# A nanobody against a Peribacillus HPt domain

The target is an HPt (histidine phosphotransfer) domain-containing protein from Peribacillus, and the sequence used may be just one domain of it. The site is a largely helical surface where hydrophobic side chains lie among charged ones, with a loop region toward the C-terminus.

Target sequence: MNLVNMEKYKNSLFGNIKNKLSNWLELDGGQTIPAKEIFRFLHSVKGTAGTLQLCGLTAITEQLLDGIDEDSERVWNRTELRNFLFELIEHTSKVIMHTLLSNDKQGHILAPQAFHEENEG

Starting nanobody, 121 residues: QVQLQESGGGLVQPGGSLRLSCAASGRLSIILASSWFRQAPGKEREFVATALWRGGTTFYADSVQGRFTVSRDNAKNTVYLQMNSLKPEDTAVYYCAILLLDNKGNFNLYWGQGTQVTVSS

In silico complex, binder last:
Amino acid sequence: MNLVNMEKYKNSLFGNIKNKLSNWLELDGGQTIPAKEIFRFLHSVKGTAGTLQLCGLTAITEQLLDGIDEDSERVWNRTELRNFLFELIEHTSKVIMHTLLSNDKQGHILAPQAFHEENEG
Amino acid sequence: QVQLQESGGGLVQPGGSLRLSCAASGRLSIILASSWFRQAPGKEREFVATALWRGGTTFYADSVQGRFTVSRDNAKNTVYLQMNSLKPEDTAVYYCAILLLDNKGNFNLYWGQGTQVTVSS
Repeated sequence: MNLVNMEKYKNSLFGNIKNKLSNWLELDGGQTIPAKEIFRFLHSVKGTAGTLQLCGLTAITEQLLDGIDEDSERVWNRTELRNFLFELIEHTSKVIMHTLLSNDKQGHILAPQAFHEENEG
Repeated sequence: QVQLQESGGGLVQPGGSLRLSCAASGRLSIILASSWFRQAPGKEREFVATALWRGGTTFYADSVQGRFTVSRDNAKNTVYLQMNSLKPEDTAVYYCAILLLDNKGNFNLYWGQGTQVTVSS
């Protein structure tokens, strides 16, 4: 497997994590997420992270899975989920910041000042 | 919906100090990460420092480790870069970048316009 394919799979995994977090944290008011759904997602992320040899993400998901009983009828609200997923959210944020730096170097280095000037009305 | 304003740059002698500020305004939710980057004339933009969500986890480029410190004031929605023992090699335009988790759960990256730091005898 060449380095381009590994990076493609890594980017897809973090894209999926970002999308799931966005959906879960969008919740307003009384919307809740069943423990089983949270468990299944984290278990899937752990498996894929392990295959991709992403040791930090694997460790984070292992720790989080210890905190969820798949058979529980517990449902989680946005605040509880944000607090529970703190390390996953932080790790994802770190990866997003690093990915954006790499993409700037691969595409075109756009100075933020030049970008802002194009967007001024 | 979010605007970043950098300030604190200027001309300083070698060995001097400056503190850069990056003030965020607009629709703010949770600042997940804040980073400083710099770009010297004729060079690619490079990473300087990152602070994650709670400000307790920080990362620095090797070239600034021990001389630069990131911090934040949540009441003012402002991120700081304290730069000590400045060298001519630190001369660059400095940019802040802030990753936000908005009320809809989206991860959004915002860049400031840049502030010039010049270290010269």

Residues are numbered sequentially along each chain, not by an antibody scheme. All structures and binding changes here reflect a model's prediction of each interface, not measurements. Each variant was built on the working design, the best so far, and compared with it.

## The CDRs on the helical face

The first swap was F59L in CDR2, where Phe59 lay against the target's Lys94. Predicted binding was weaker, and the model could not place the nanobody with confidence. A broad ring suits the aliphatic stem of a lysine, and leucine may have covered it less well in this pose.

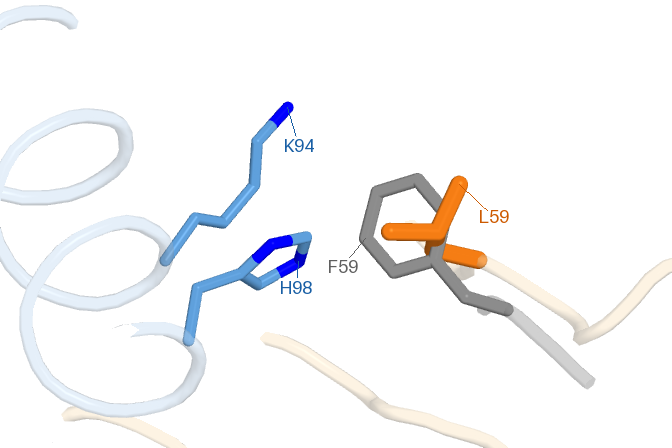
F59L beside the target's Lys94 and His98, with the old side chain gray, the new one orange and target residues blue. Here and below, any dashes link polar atoms that lie close in one sampled model; only those that persist from model to model count as bonds in the text.

R54M in CDR2 came paired with L99F in CDR3. Arg54 had rested on the target's Phe86, and Leu99 on its Ser93, Ile96 and Met97. This variant was less likely to bind, by the model, and had no reliable pose. Losing arginine's contact with an aromatic ring or crowding the patch under Leu99 could each be responsible.

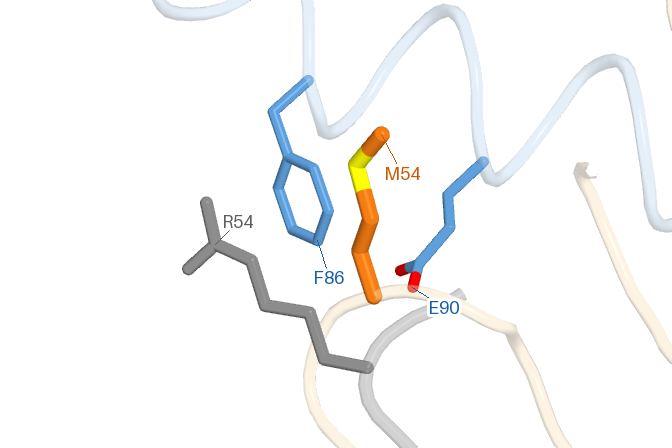
R54M near the target's Phe86 and Glu90, with the variant laid onto the earlier design's pose.

G105W put the largest side chain at a CDR3 glycine whose backbone hydrogen-bonded to the target's Ser22. The swap was predicted to diminish binding, and the docking became uncertain. With the backbone so close to the helix, there may have been no room for an indole.

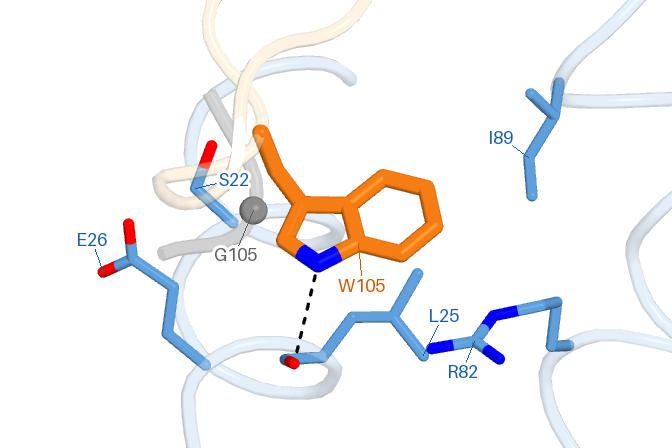
G105W with the target's Ser22, Leu25, Glu26, Arg82 and Ile89.

In CDR1, S34L replaced a serine that had no consistent contact with the target. Predicted binding weakened, with no trustworthy pose to inspect. The contacts offer no explanation.

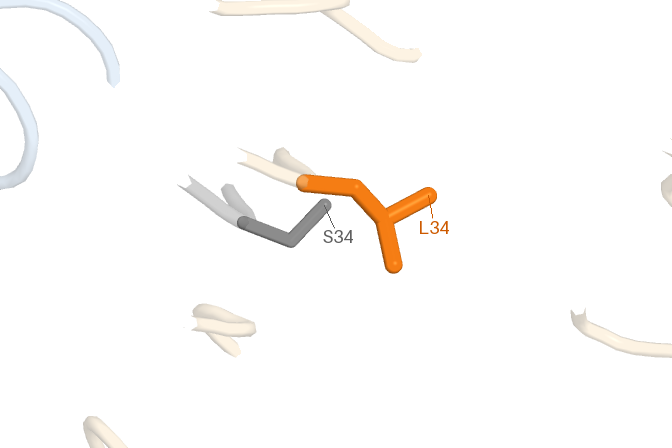
S34L, with no target residue near enough to draw.

Close by, L32S shortened a leucine that only grazed the target's Ile89 and Ser93. The model rated this variant less likely to bind and settled on no clear pose. Leu32 may have helped shape CDR1 more than it gripped the target. The starting sequence remained the working design.

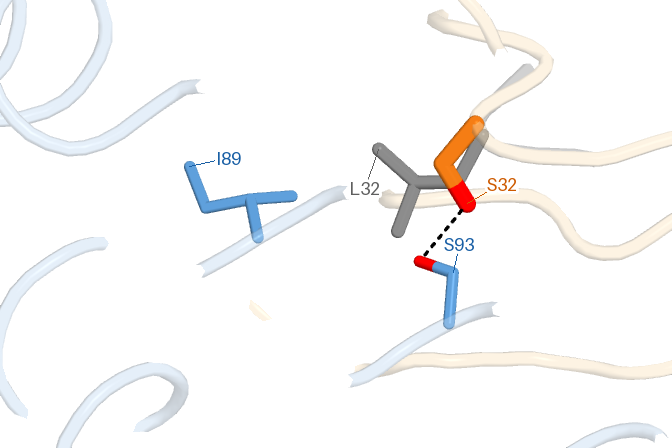
L32S next to the target's Ile89 and Ser93.

The next variant combined F59L with F107W. Phe59 lay on the target's Lys94, while Phe107 in CDR3 sat against its Lys18, Leu21 and Ile96. Predicted binding was far stronger, and both swaps entered the working design.

Trp107 kept those three partners, reached Thr92 and Ser93, and hydrogen-bonded to Ser22. The pose shifted and Leu59 moved onto the target's Ala114. The binder's Glu44, Phe47 and Thr50 also picked up the target's His108, Pro112 and Phe115, respectively. Since F59L alone had been unfavorable, the tryptophan probably drove the gain: an indole offers more surface than a phenyl ring, plus a hydrogen-bond donor. F107W was never tried alone, so whether Leu59 helped in the new pose is unknown.

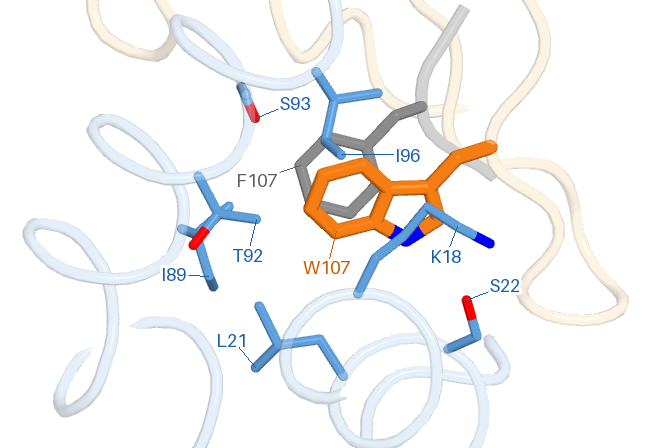
F107W among the target's Lys18, Leu21, Ser22, Ile89, Thr92, Ser93 and Ile96.

## CDR3 and the edges of the site

D102L removed a negative charge from CDR3, at a residue with no lasting target contact. It was predicted to boost binding and was carried forward. Leu102 itself only brushed the target's Glu26, and the gains lay elsewhere. The binder's Ile30 and Trp53 closed onto the target's Leu25, and its Phe47 made a backbone hydrogen bond with the target's Leu110, although Gly105 lost its bond to Ser22. Removing the aspartate may have let the loops settle differently.

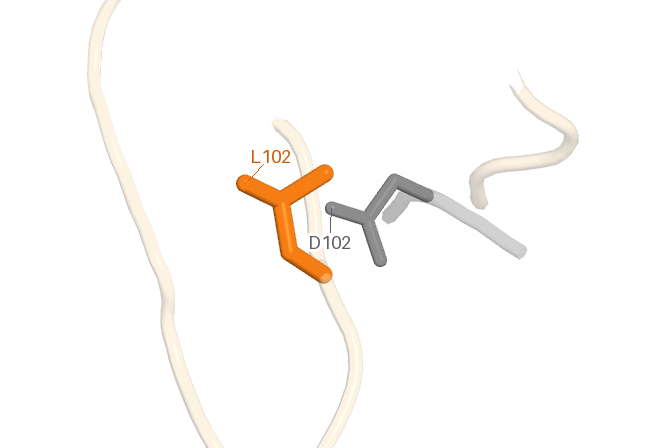
D102L, with the old binder laid onto the new pose and no target residue within drawing range.

S35R and G105P were then made together. Ser35 in CDR1 had lightly touched the target's Met97, and Gly105 had skimmed its Lys18 and Ser22. By the model, the pair was much less likely to bind. The nanobody took a different pose, with Arg35 against the target's Leu100 and salt-bridged to Asp104, while Pro105 held no stable contact. The long arginine may have displaced the binder, or proline may have distorted CDR3; the two effects cannot be separated.

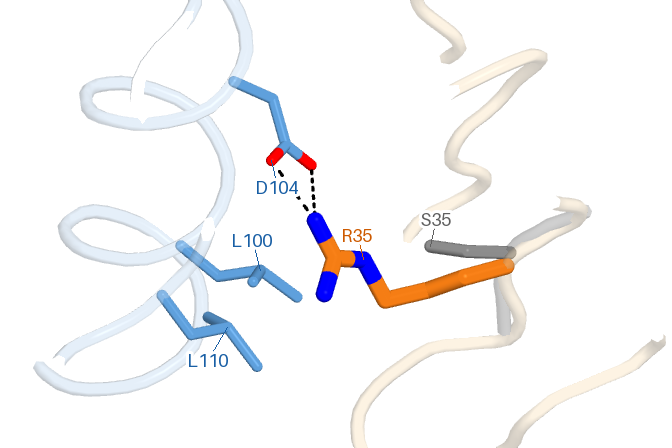
S35R with the target's Leu100, Asp104 and Leu110, the old binder laid onto the new pose.

## CDR2 along the helix, and the CDR3 tip

L52G stripped away a CDR2 side chain that lay across the target's Glu90 and Lys94. Predicted binding was essentially unchanged, and Leu52 was retained. Glycine kept only a faint touch on Glu90, which suggests that the leucine's packing against these charged residues added little.

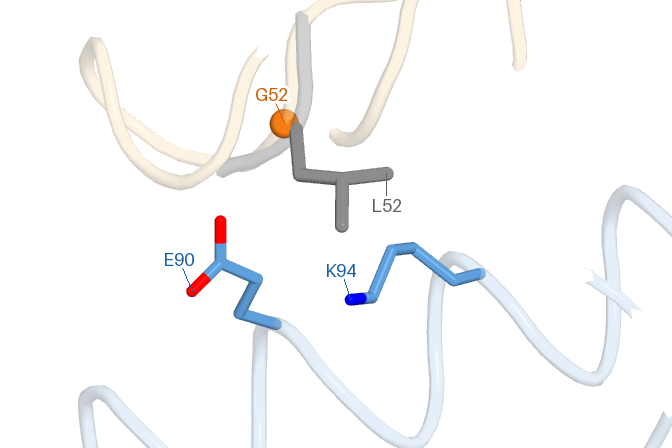
L52G beside the target's Glu90 and Lys94.

T50Y enlarged the CDR2 threonine that rested on the target's Phe115. This was predicted to diminish binding sharply, and no dependable pose emerged. Aromatic rings can stack well, but the space that held a threonine was probably too tight for tyrosine.

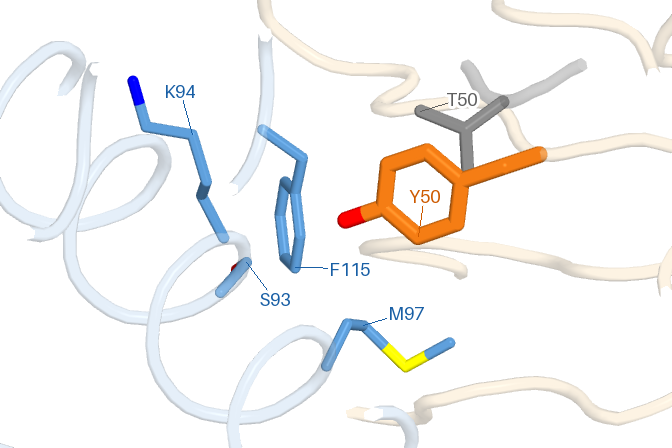
T50Y with the target's Ser93, Lys94, Met97 and Phe115.

Back in CDR3, G105S added a small polar side chain where glycine skimmed the target's Lys18 and Ser22. The model saw about the same likelihood of binding, so the glycine stayed. Ser105 made a backbone hydrogen bond to Lys18 and the binder's Glu44 gained the target's Leu110, but Phe47 lost its backbone bond to that residue. The position seemed to accept a small side chain without profiting from it.

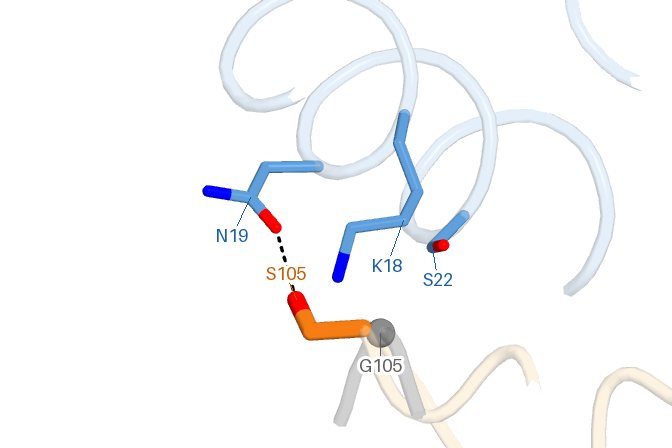
G105S near the target's Lys18, Asn19 and Ser22.

L52R placed a positive charge where Leu52 met the target's Glu90 and Lys94. Predicted binding was weaker. Arg52 did form a salt bridge with Glu90, and the binder's Trp53 added a backbone hydrogen bond to it. However, Trp53 came off the target's Leu25, Thr50 came off Phe115, and the bond from Phe47 to Leu110 disappeared. Since glycine had been tolerated, the cost probably came from accommodating arginine rather than losing leucine.

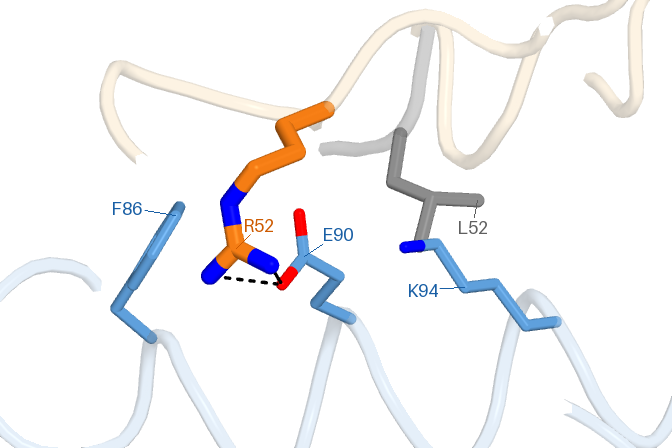
L52R with the target's Phe86, Glu90 and Lys94.

T57S trimmed a methyl group from a CDR2 threonine that held the target's Glu90 through both backbone and side-chain hydrogen bonds. It left predicted binding about level and was not adopted. Ser57 kept the side-chain bond but not the backbone one, and the binder's Ser29 gained a bond to the target's Glu26. Either hydroxyl apparently served the carboxylate.

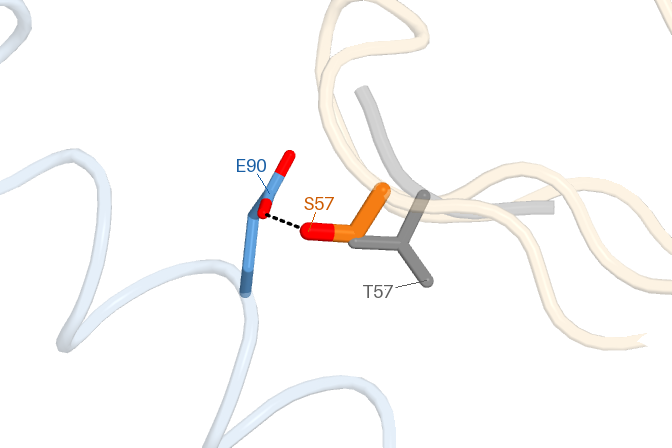
T57S next to the target's Glu90.

## The margins of CDR1 and CDR3

S34L was tried again, now in a background where Ser34 just reached the target's Met97. This time the variant was more likely to bind, by the model, and became the working design. Leu34 had no consistent target contact. The binder's Glu44 gained the target's Leu110, and Leu59 moved from Ala114 to Lys94, while hydrogen bonds from Phe47 to Leu110 and from Trp111 to Asp104 were lost. These trades do not clearly explain the gain. An indirect effect on the nanobody's own packing is plausible, one that paid off only after the intervening swaps.

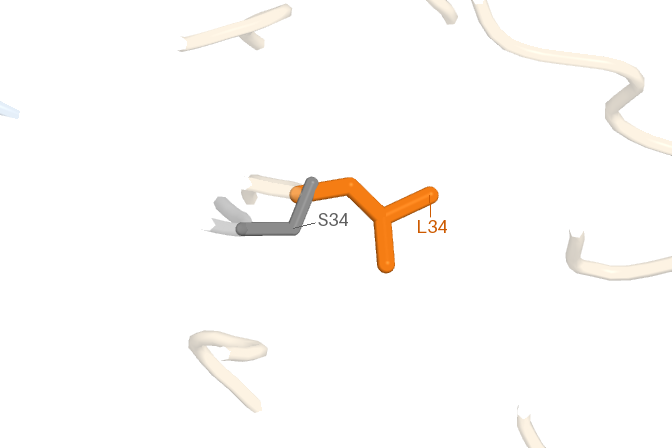
S34L in the later background, with no target residue close enough to show.

L102E restored a negative charge where Leu102 brushed the target's Glu26. Predicted binding hardly moved, and the leucine was kept. Glu102 touched Glu26 just as lightly. The earlier gain from D102L therefore seems hard to attribute to hydrophobicity or charge alone, and may have reflected something particular to the shorter aspartate.

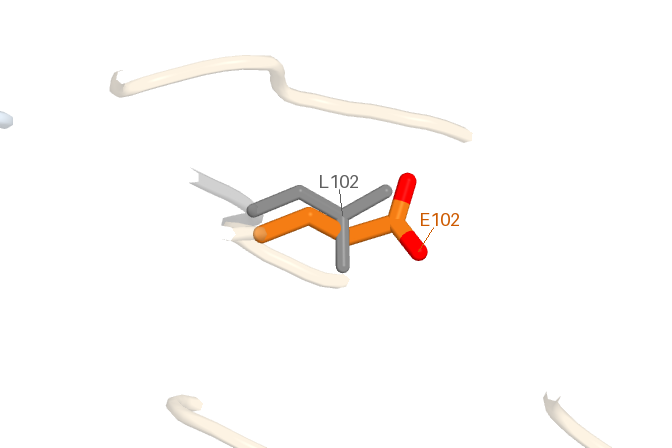
L102E, with no target residue near enough to appear.

## The interface as a whole

The best design carried S34L, F59L, D102L and F107W. Its predicted binding was far stronger than that of the start, and its interface was modelled with confidence.

Final sequence: QVQLQESGGGLVQPGGSLRLSCAASGRLSIILALSWFRQAPGKEREFVATALWRGGTTLYADSVQGRFTVSRDNAKNTVYLQMNSLKPEDTAVYYCAILLLLNKGNWNLYWGQGTQVTVSS

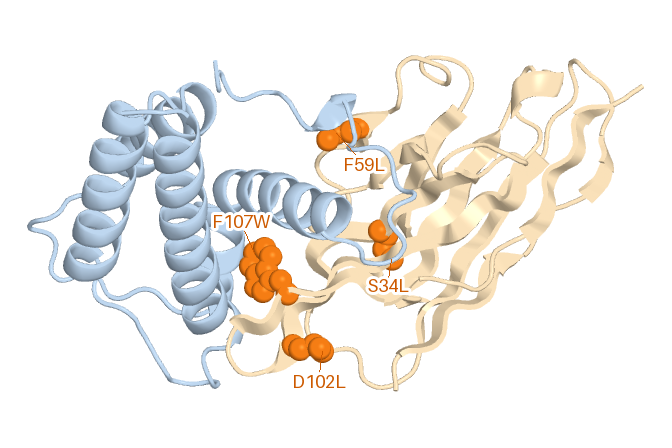
The final complex, with the target pale blue, the binder pale orange and the side chains that differ from the start as orange spheres.

The predictions favor a tryptophan at binder position 107, spanning the target's Lys18, Leu21, Thr92, Ser93 and Ile96 and hydrogen-bonding to Ser22. Around it, the modelled interface relies on hydrophobic side chains, most never varied. The binder's Trp53 covers the target's Leu25, Arg82, Phe86 and Ile89, and its Leu109 covers Met97, Leu100 and Leu101. The framework takes the target's C-terminal stretch, with Arg45 pairing backbone to backbone with His108 and Leu110, and Phe47 lying on Pro112, Ala114 and Phe115.

Elsewhere on the binder, the model favors a compact residue at 50, glycine or serine at 105, and threonine or serine at 57 for the target's Glu90. Leucine at 34 helped only in the later background, and leucine or glutamate served at 102. The predictions argue against bulky aromatics at 50 or 105, and against arginine at 52, whose salt bridge came at the expense of packing elsewhere.